The starting design was an antibody Fv directed at the repressor LexA from Bacillota. In the model, its heavy chain (HC) sat over a loop of the target, while its light chain (LC) lay against the neighbouring helices. All structures and binding effects described here came from computation, not from measurement.

Target sequence: MHNILTKKQREVLEIIENLMNAKGFAPTVREIRDAVHLASVSTVYTHMEKLKEKGYITWEPSQPRTLRILKTAS

Starting design: VH: QVQLQQSGPGLVKPSQTLSLTCGISGDSINAKYTLWNWLRQSPSRGLEWLGRTRYGSGWANDYAVSMKSRITINPDTSRNQFSLQLNSVTPEDTAVYYCARQSLDADDDTDILRFVWGRGTLVTVSS VL: QSVLTQPPSASGTPGQRVTISCSGSSSKYGIFLVNWYQQVPGKPPKLLIYYNNKRPSGVSDRFSGSKSGTSASLAISGLQSEDEADYYCEAIVTLINFEVFGGGTKLTVL

Structure prediction before any mutation:
Amino acid sequence: MHNILTKKQREVLEIIENLMNAKGFAPTVREIRDAVHLASVSTVYTHMEKLKEKGYITWEPSQPRTLRILKTAS
Amino acid sequence: QVQLQQSGPGLVKPSQTLSLTCGISGDSINAKYTLWNWLRQSPSRGLEWLGRTRYGSGWANDYAVSMKSRITINPDTSRNQFSLQLNSVTPEDTAVYYCARQSLDADDDTDILRFVWGRGTLVTVSS
Amino acid sequence: QSVLTQPPSASGTPGQRVTISCSGSSSKYGIFLVNWYQQVPGKPPKLLIYYNNKRPSGVSDRFSGSKSGTSASLAISGLQSEDEADYYCEAIVTLINFEVFGGGTKLTVL
């Protein structure tokens, strides 16, 4: 139960997967915001932190385009 | 300013290999967060993305599923260019072929550089 | 045939507003990060709109883009004779996972 995704968290994860597949590089937070039509990058970060806590993604905070998928939304 | 110069034959016989080259000026082929694409355009199917090459921790290629069995895209860093080879062509491969640069750099302040197209090369597949 | 559907043609008279639609061919095809290109015959496509609604510098504010759900639209206001061209949408499509182009729309200025 602890790893159940909310609807928005699943949407964000699916967008990250689609962007990586479509572009071949990890997306930026700005690119994710635009793709999910959220108003701010801070909201995107909140969803990403939850996905990281649940073991779906990780990244290096000080390095661009280092987001990685550890577990797919399946 | 980034410019793309395409070269290659305009006529190819059925069952042979289509080969094109795209030279790059004003940028390096191994520029960060940059995608080097091949596309084509025909009256019957419009614009189609064929594939790309990109440089990260090493060279990587991505190909359209419909093309994957026939297509090869190769970077050439010494000549600052990339090539397209499409095997076993048929008349349905007749099209104008474009190379295109797409930059994913979030700090790019000139939006015109995000997607730069070559001039196009008409390739006719006919006996 | 195209996963992204555009009307094959559109027309308007100078000064009018014309819209061109782009949608997934099925309701299950979500589209995102929509780009629009203008292509004058004999020339390569030119980027008009990227990331749904952003204009590159040098593109007239007569061009605007929008996206809602599985559909996107390019609007051209104050139509001019030089706007006569082919217009293509391009998007990332769910289930396909690659950039996909629409079939194109031929705009005629009457």
């Amino acid at each position: 139960m602890h790893n159940i995704l909310t609807k928005k968290q699943r949407e964000v994860l699916e967008i990250i997967e689609n962007l990586m597949n479509a572009k071949g590089f990890a997306p930026t937070v700005r690119e994710i915001r635009d793709a999910v039509h959220l108003a701010s990058v801070s909201t995107v970060y909140t969803h990403m932190e939850k996905l990281k806590e649940k073991g779906y993604i990780t990244w290096e905070p000080s390095q661009p385009r280092t987001l990685r998928i550890l577990k797919t939304a399946s | 300013q980034v410019q793309l110069q395409q070269s290659g034959p305009g006529l190819v016989k059925p069952s042979q290999t289509l080969s094109l080259t795209c030279g790059i000026s004003g940028d390096s082929i191994n520029a960060k967060y940059t995608l080097w694409n091949w596309l084509r355009q025909s009256p019957s199917r419009g614009l189609e993305w064929l594939g790309r090459t990109r440089y990260g921790s090493g060279w990587a290629n991505d190909y359209a599923v419909s093309m994957k069995s026939r297509i090869t895209i190769n970077p050439d860093t010494s000549r600052n260019q990339f090539s397209l080879q499409l095997n076993s062509v048929t008349p349905e491969d007749t099209a104008v072929y474009y190379c295109a640069r797409q930059s994913l750099d979030a700090d790019d302040d000139t939006d015109i550089l995000r997607f730069v197209w070559g001039r196009g090369t008409l390739v006719t597949v006919s006996s | 045939q195209s996963v992204l559907t555009q009307p094959p043609s559109a027309s308007g008279t100078p000064g009018q507003r014309v819209t061109i639609s782009c949608s997934g061919s099925s309701s299950k095809y979500g589209i995102f990060l929509v780009n629009w290109y203008q292509q004058v015959p004999g020339k390569p496509p030119k980027l008009l709109i990227y990331y749904n609604n952003k204009r590159p510098s040098g593109v007239s504010d007569r061009f605007s883009g929008s996206k809602s759900g599985t559909s996107a639209s390019l609007a051209i206001s104050g139509l001019q004779s030089e706007d006569e061209a082919d217009y293509y949408c391009e998007a990332i499509v769910t289930l396909i996972n690659f950039e996909v182009f629409g079939g194109g729309t031929k705009l005629t200025v009457l």

Residues are numbered sequentially along each chain, without an antibody numbering scheme, and binder residues carry HC or LC. HC Y33, L35, R54 and L104 gathered around target F25. HC R52 hydrogen-bonded to the backbone of target N21 and A22, HC R54 to that of target G24, and the backbone of HC L104 to target R65. On the helices, LC F32 rested on target I15 and N18, LC L33 on target L19 and A35, and LC I92 on target A22. Salt bridges joined LC K54 to target D34 and LC E99 to target K23. This design served as the first lead.

Under HC R54M with HC L104F, the interface was predicted to become weaker. The CDR-H2 arginine had lain against target G24 and F25 while bonding to the G24 backbone, and the CDR-H3 leucine had covered target K23 and F25. Methionine cannot donate that hydrogen bond, and phenylalanine needs more room than leucine. The variant could not be placed reliably, however, and neither mutation could be blamed alone. The current lead stayed.

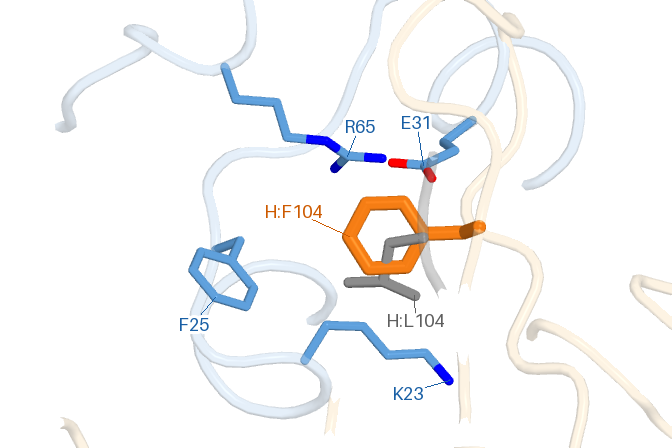
HC L104F laid onto the earlier pose near target K23, F25, E31 and R65, with the old side chain gray, the new one orange and target residues blue. In every panel, a dashed line is a polar contact in that particular model; a bond that most other predictions lack is treated as absent in the text.

For HC R54T alone, predicted binding deteriorated relative to the current lead, and the mutation was dropped. No trustworthy pose emerged. Threonine is probably too short to do what arginine did, which was to lie along target F25 and reach the G24 backbone with a hydrogen-bond donor.

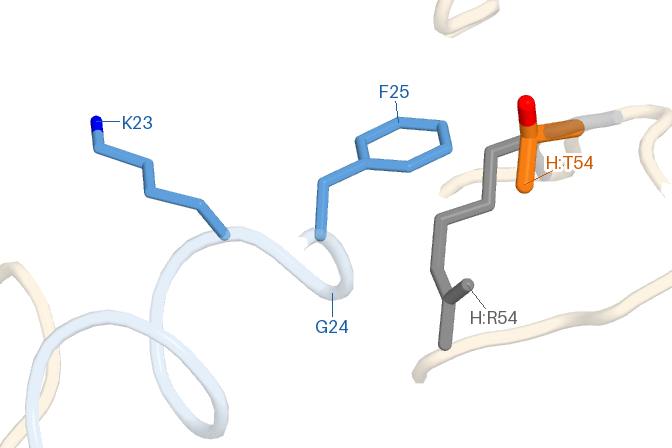
HC R54T laid onto the earlier pose beside target K23, G24 and F25.

Against the target, LC N97A made for an essentially unchanged binder in the model. The CDR-L3 asparagine had only brushed target N18, N21 and A22. With alanine, a hydrogen bond formed between the backbones of this residue and target A22, but it brought no clear advantage. The amide side chain seemed dispensable, and the lead remained as it was.

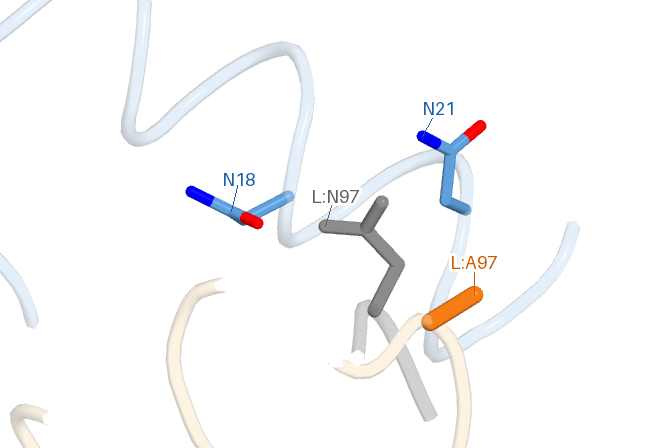
LC N97A beside target N18 and N21.

Carrying HC Y33D and HC R54T, the binder was expected to bind less readily. The CDR-H1 tyrosine had rested on target F25 and R65, a broad contact that a small, charged aspartate would struggle to replace. The pose was uncertain, and HC R54T had already been unfavourable alone, so the aspartate's own effect remained unknown. Both were discarded.

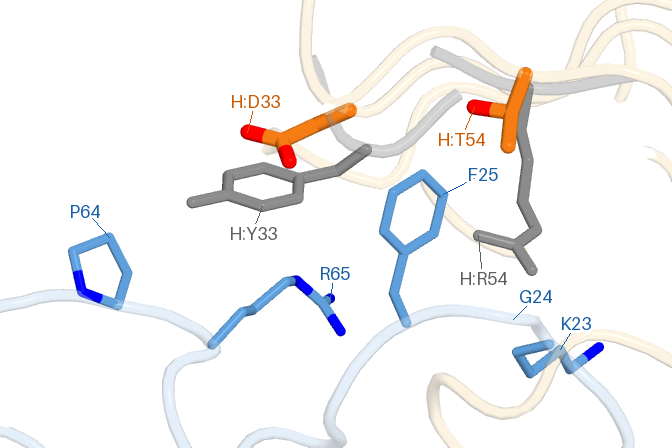
HC Y33D and HC R54T laid onto the earlier pose near target K23, G24, F25, P64 and R65.

After LC N52H, the computed affinity was about the same. This CDR-L2 asparagine had made only glancing contact with target H37, so there may have been little to lose. The histidine variant had no dependable pose, which left that reading tentative, and it was not adopted.

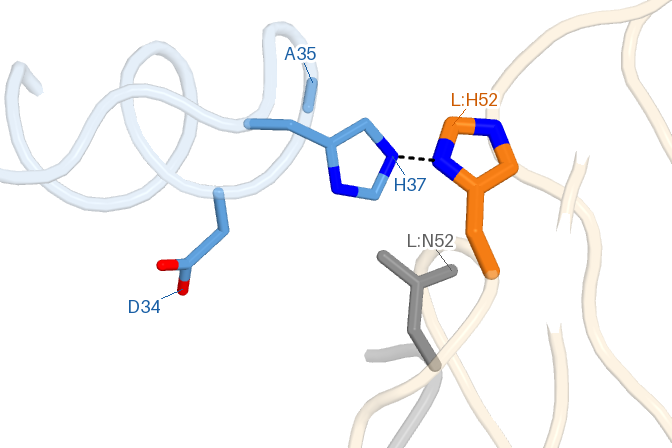
LC N52H near target D34, A35 and H37.

Under LC N97P, the modelled interface became stronger. Proline grazed target N21 and A22, much as asparagine had, and lost the faint touch on target N18, so direct contacts did not explain the gain. Its ring restricts the backbone and may have steadied CDR-L3 in a suitable shape, which would fit the lack of benefit from alanine. This variant became the current lead.

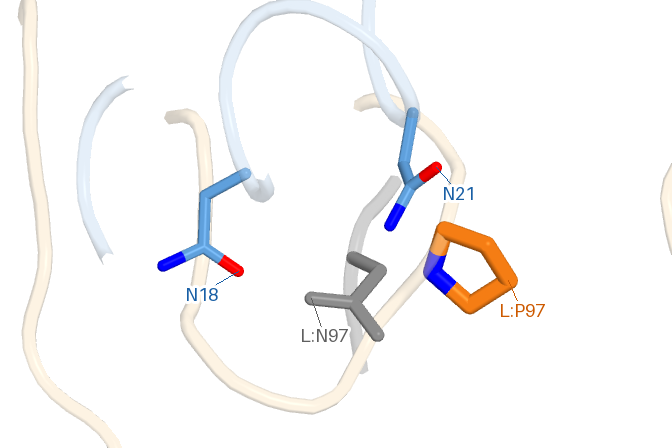
LC N97P beside target N18 and N21.

With HC L104Q and LC F98W, predicted binding deteriorated sharply. The leucine had given target F25 and the aliphatic stem of K23 a nonpolar partner, a role that suits polar glutamine less well. The CDR-L3 phenylalanine had scarcely reached target A22, and tryptophan added bulk there. Without a credible pose or separate variants, the loss could not be apportioned. Neither mutation was kept.

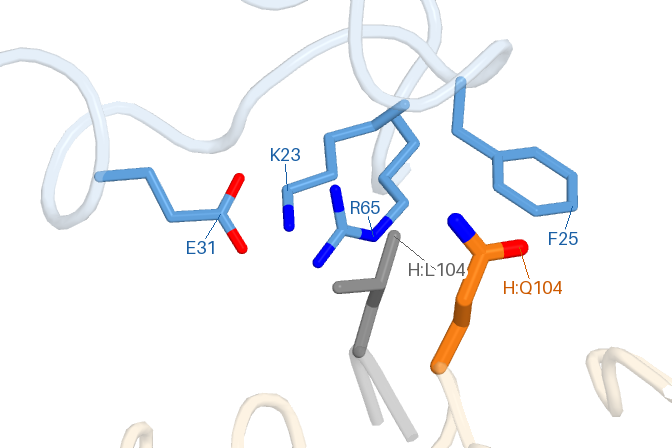
HC L104Q laid onto the earlier pose near target K23, F25, E31 and R65.

HC R54L together with LC P97N made for a much worse binder by prediction, and the current lead stood. Leucine retained nonpolar bulk but had no side-chain donor for the target G24 backbone, while the second mutation undid the favourable proline. Both plausibly contributed, although the model found no convincing placement in which to check.

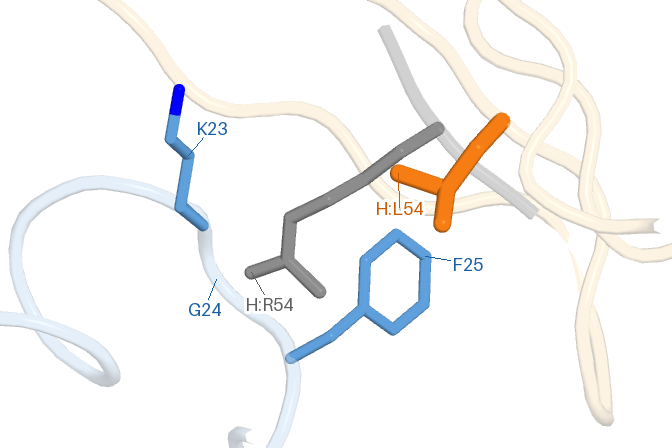
HC R54L laid onto the earlier pose beside target K23, G24 and F25.

Carrying LC I92V, the binder was computed to bind about as before. In the current lead, this CDR-L3 isoleucine sat against target N18, L19 and A22, and valine touched the same residues. A branched nonpolar side chain one carbon smaller evidently sufficed, but it offered no gain, so isoleucine stayed.

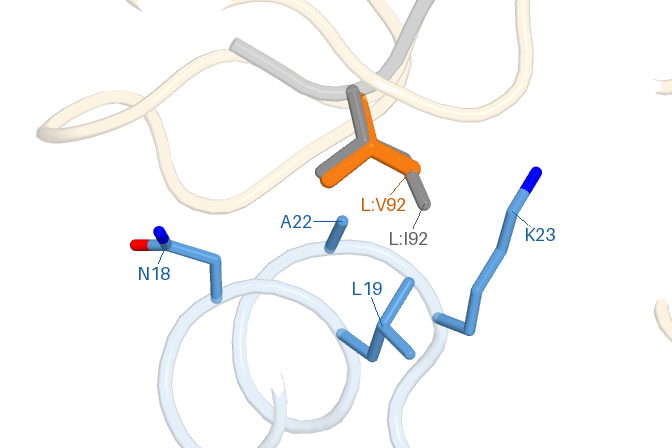
LC I92V against target N18, L19, A22 and K23.

After HC G56H, the predicted affinity was lower. The CDR-H2 glycine had been at the very edge of contact with target F25. Histidine might have crowded that spot, or disturbed a loop shape that depended on glycine's flexibility; the pose was too uncertain to say. Glycine was retained.

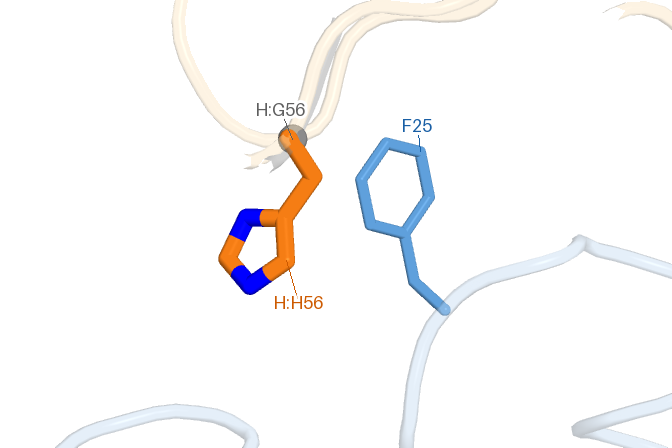
HC G56H near target F25.

Under HC R52F, the interface was predicted to become far weaker. In the current lead, this CDR-H2 arginine hydrogen-bonded to the backbone of target A22 and K23 and lay against K23. Backbone carbonyls at the end of a helix are good partners for a positively charged donor, and a phenyl ring cannot bond to them in that way. This was the likely cause, though no reliable pose was obtained. The mutation was rejected.

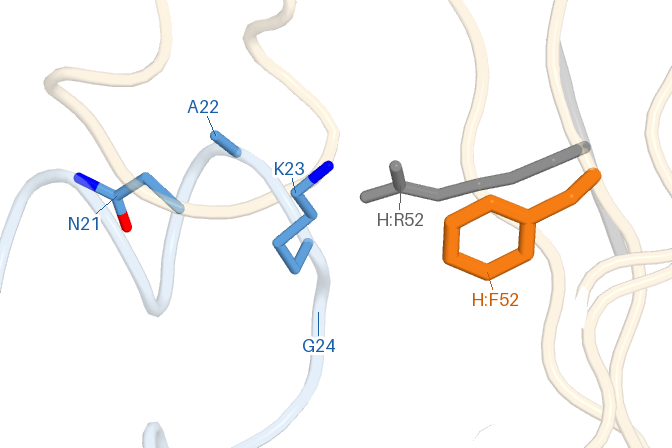
HC R52F laid onto the earlier pose near target N21, A22, K23 and G24.

With LC G30R and LC F32L, both in CDR-L1, modelled binding improved. The glycine had made no lasting contact, whereas arginine reached target E11 and formed a salt bridge. Phenylalanine had been touching target I15, and leucine touched target I15, N18 and A35. Elsewhere, LC Y51 gained packing and a hydrogen bond with target E31, framework LC K67 bonded to the target A35 backbone, and LC I92 lost contact with target N18. The new charge pair and a resettled light chain could both have helped. The mutations entered the current lead together, with their shares unresolved.

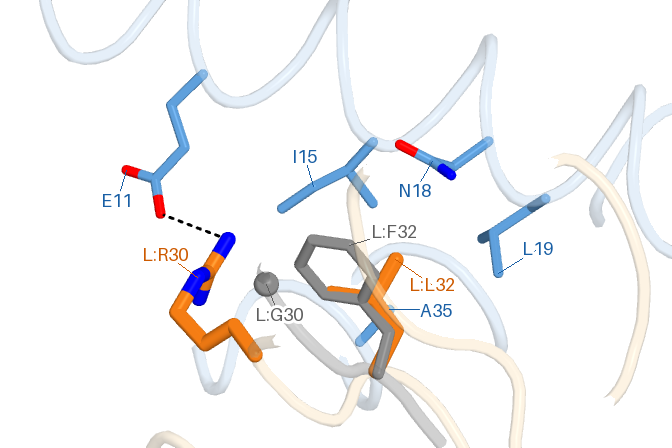
LC G30R and LC F32L near target E11, I15, N18, L19 and A35.

HC R54W with HC L104E made for a far worse predicted binder and was set aside. Tryptophan replaced the flexible arginine that reached the target G24 backbone. Glutamate put a charge where leucine had rested on target K23, F25 and R65. Although that lysine and arginine might seem to invite an acid, the leucine's contact with them was nonpolar packing, apart from its backbone bond. The variant could not be positioned with confidence, and the two effects were not separable.

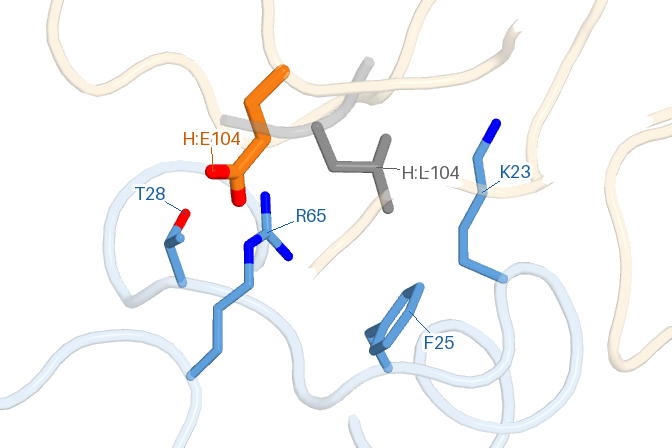
HC L104E laid onto the earlier pose near target K23, F25, T28 and R65.

Carrying LC Y51R, the binder was expected to bind more readily. The CDR-L2 tyrosine had touched and hydrogen-bonded to target E31. Arginine gave that up for a salt bridge with target D34, while also coming close to the like charge of target R33. The attraction apparently outweighed the repulsion, and the mutation joined the current lead.

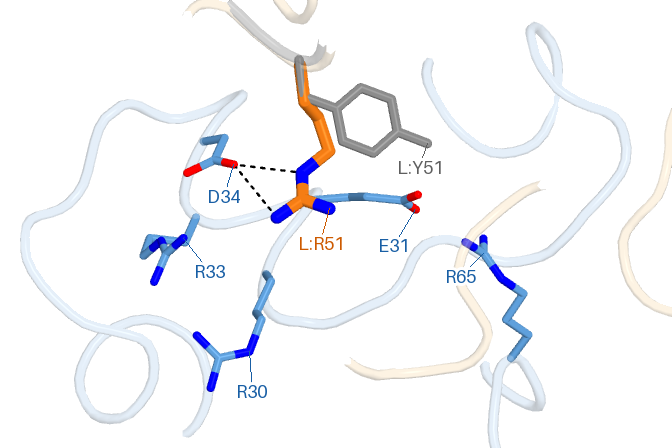
LC Y51R near target R30, E31, R33, D34 and R65.

After LC R51H with LC I96Y, the computed affinity was about the same. Histidine touched and hydrogen-bonded to target D34, replacing the salt bridge and avoiding the like-charge approach to R33. In CDR-L3, tyrosine made no stable contact where the isoleucine backbone had bonded to target N18. Also lost were the LC V93 backbone bond to target N18, the LC K67 bond to the target D34 backbone, and the LC L32 contact with target A35. The level result despite these losses was not readily explained, though it suggested that a neutral partner for D34 could serve. The current lead was kept.

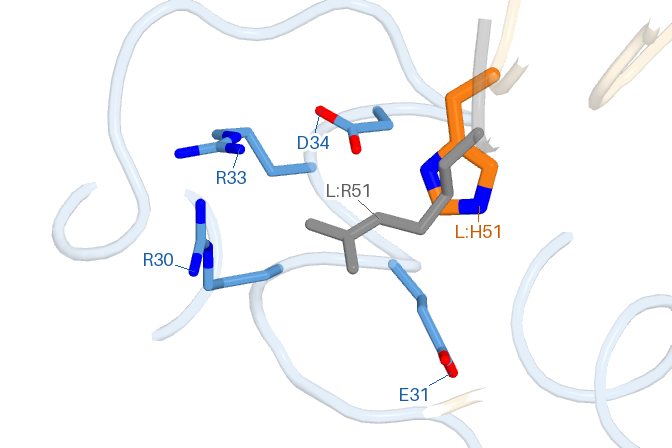
LC R51H near target R30, E31, R33 and D34.

Under HC T110D with HC L113E, the interface was predicted to become stronger. Neither CDR-H3 position touched the target consistently, before or after, so contacts offered no explanation. The added acids might have altered the loop's conformation or its long-range attraction to basic target residues, but that was conjecture. Both were carried into the current lead.

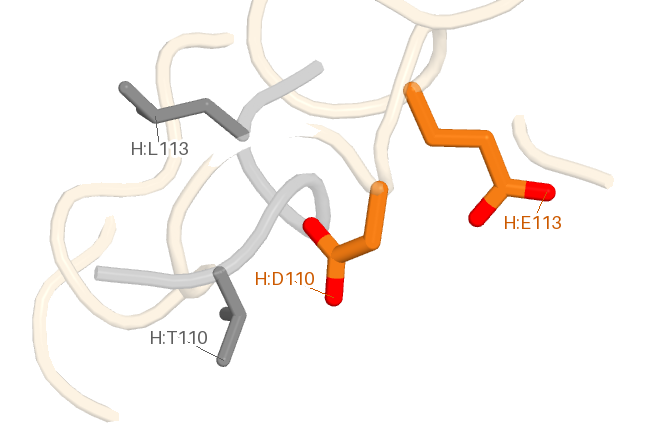
HC T110D and HC L113E, with the old binder laid onto the new pose and no target residue close enough to be drawn.

With HC L35G and LC L95Y, computed binding deteriorated greatly. The CDR-H1 leucine had pressed against target F25, and glycine lost that contact. The CDR-L3 tyrosine kept the backbone hydrogen bond to target N18 that leucine had made. LC L32 gained contact with target L19 and LC L33 with target E31, while LC E99 no longer packed against target K23. A gap beside F25 was the most plausible cause, although a contribution from the tyrosine could not be excluded. The pair was dropped.

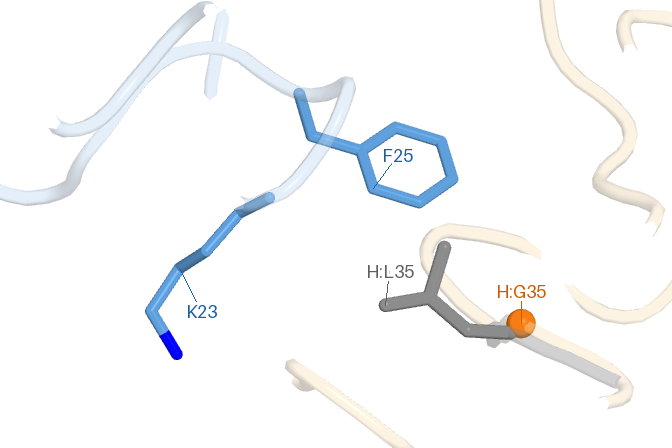
HC L35G beside target K23 and F25.

Against the target, HC Y33R made for a much worse binder in the model. In the current lead, the tyrosine rested on target F25, P64 and R65 and hydrogen-bonded to the P64 backbone. Arginine preserved that bond and still touched F25 and R65, but lost the packing on P64. The size of the loss suggested that the flat aromatic ring mattered, and a positive charge beside target R65 may have added a penalty. Tyrosine stayed.

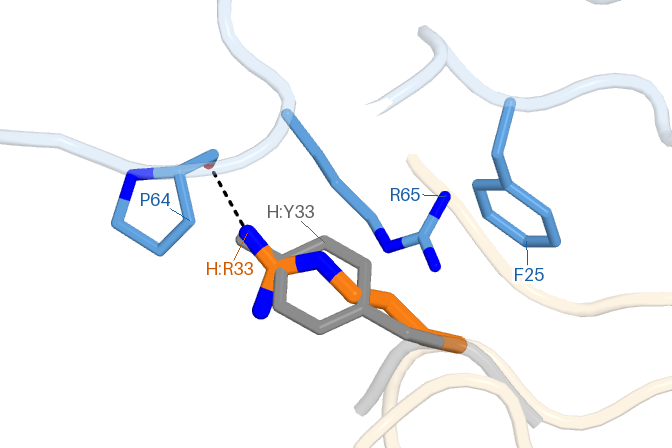
HC Y33R against target F25, P64 and R65.

The best design overall combined LC G30R, F32L, Y51R and N97P with HC T110D and L113E. It was predicted to bind far better than the starting design, with moderate confidence in the modelled interface.

Final design: VH: QVQLQQSGPGLVKPSQTLSLTCGISGDSINAKYTLWNWLRQSPSRGLEWLGRTRYGSGWANDYAVSMKSRITINPDTSRNQFSLQLNSVTPEDTAVYYCARQSLDADDDDDIERFVWGRGTLVTVSS VL: QSVLTQPPSASGTPGQRVTISCSGSSSKYRILLVNWYQQVPGKPPKLLIYRNNKRPSGVSDRFSGSKSGTSASLAISGLQSEDEADYYCEAIVTLIPFEVFGGGTKLTVL

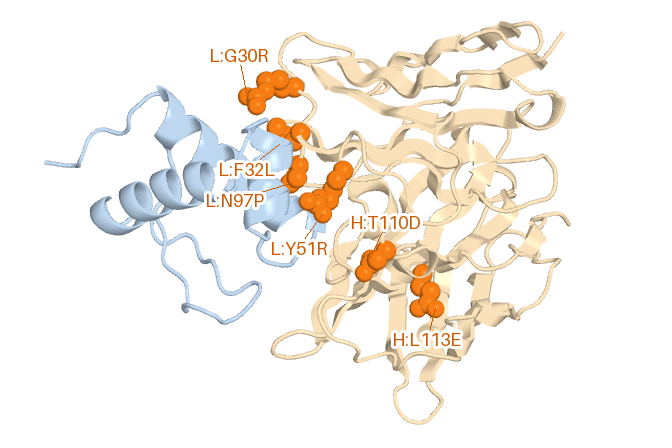
The whole final complex, with the target pale blue, the binder pale orange and side chains that differ from the start shown as orange spheres.

The predictions favoured a binder that enclosed target F25 with an aromatic ring at HC 33 and leucines at HC 35 and 104, and that offered arginines at HC 52 and 54 to the target backbone from A22 to G24. Single mutations supported HC Y33, R52, R54 and G56 directly, whereas the leucines were changed only alongside other residues. Target K23 was met by a salt bridge from LC E99 and a hydrogen bond from HC Q102.

On the helices, the models favoured medium-sized nonpolar side chains at LC 32, 33 and 92 over target I15, L19, A22 and A35. Around them, LC R30 paired with target E11, LC R51 and K54 paired with target D34, and the CDR-L3 backbone bonded to target N18. Proline at LC 97 and the acidic pair at HC 110 and 113 were favoured with little or no direct contact. The changes to avoid, on these predictions, were replacing either CDR-H2 arginine, adding bulk at HC 56, and swapping the nonpolar side chains around target F25 for very small, polar or charged ones.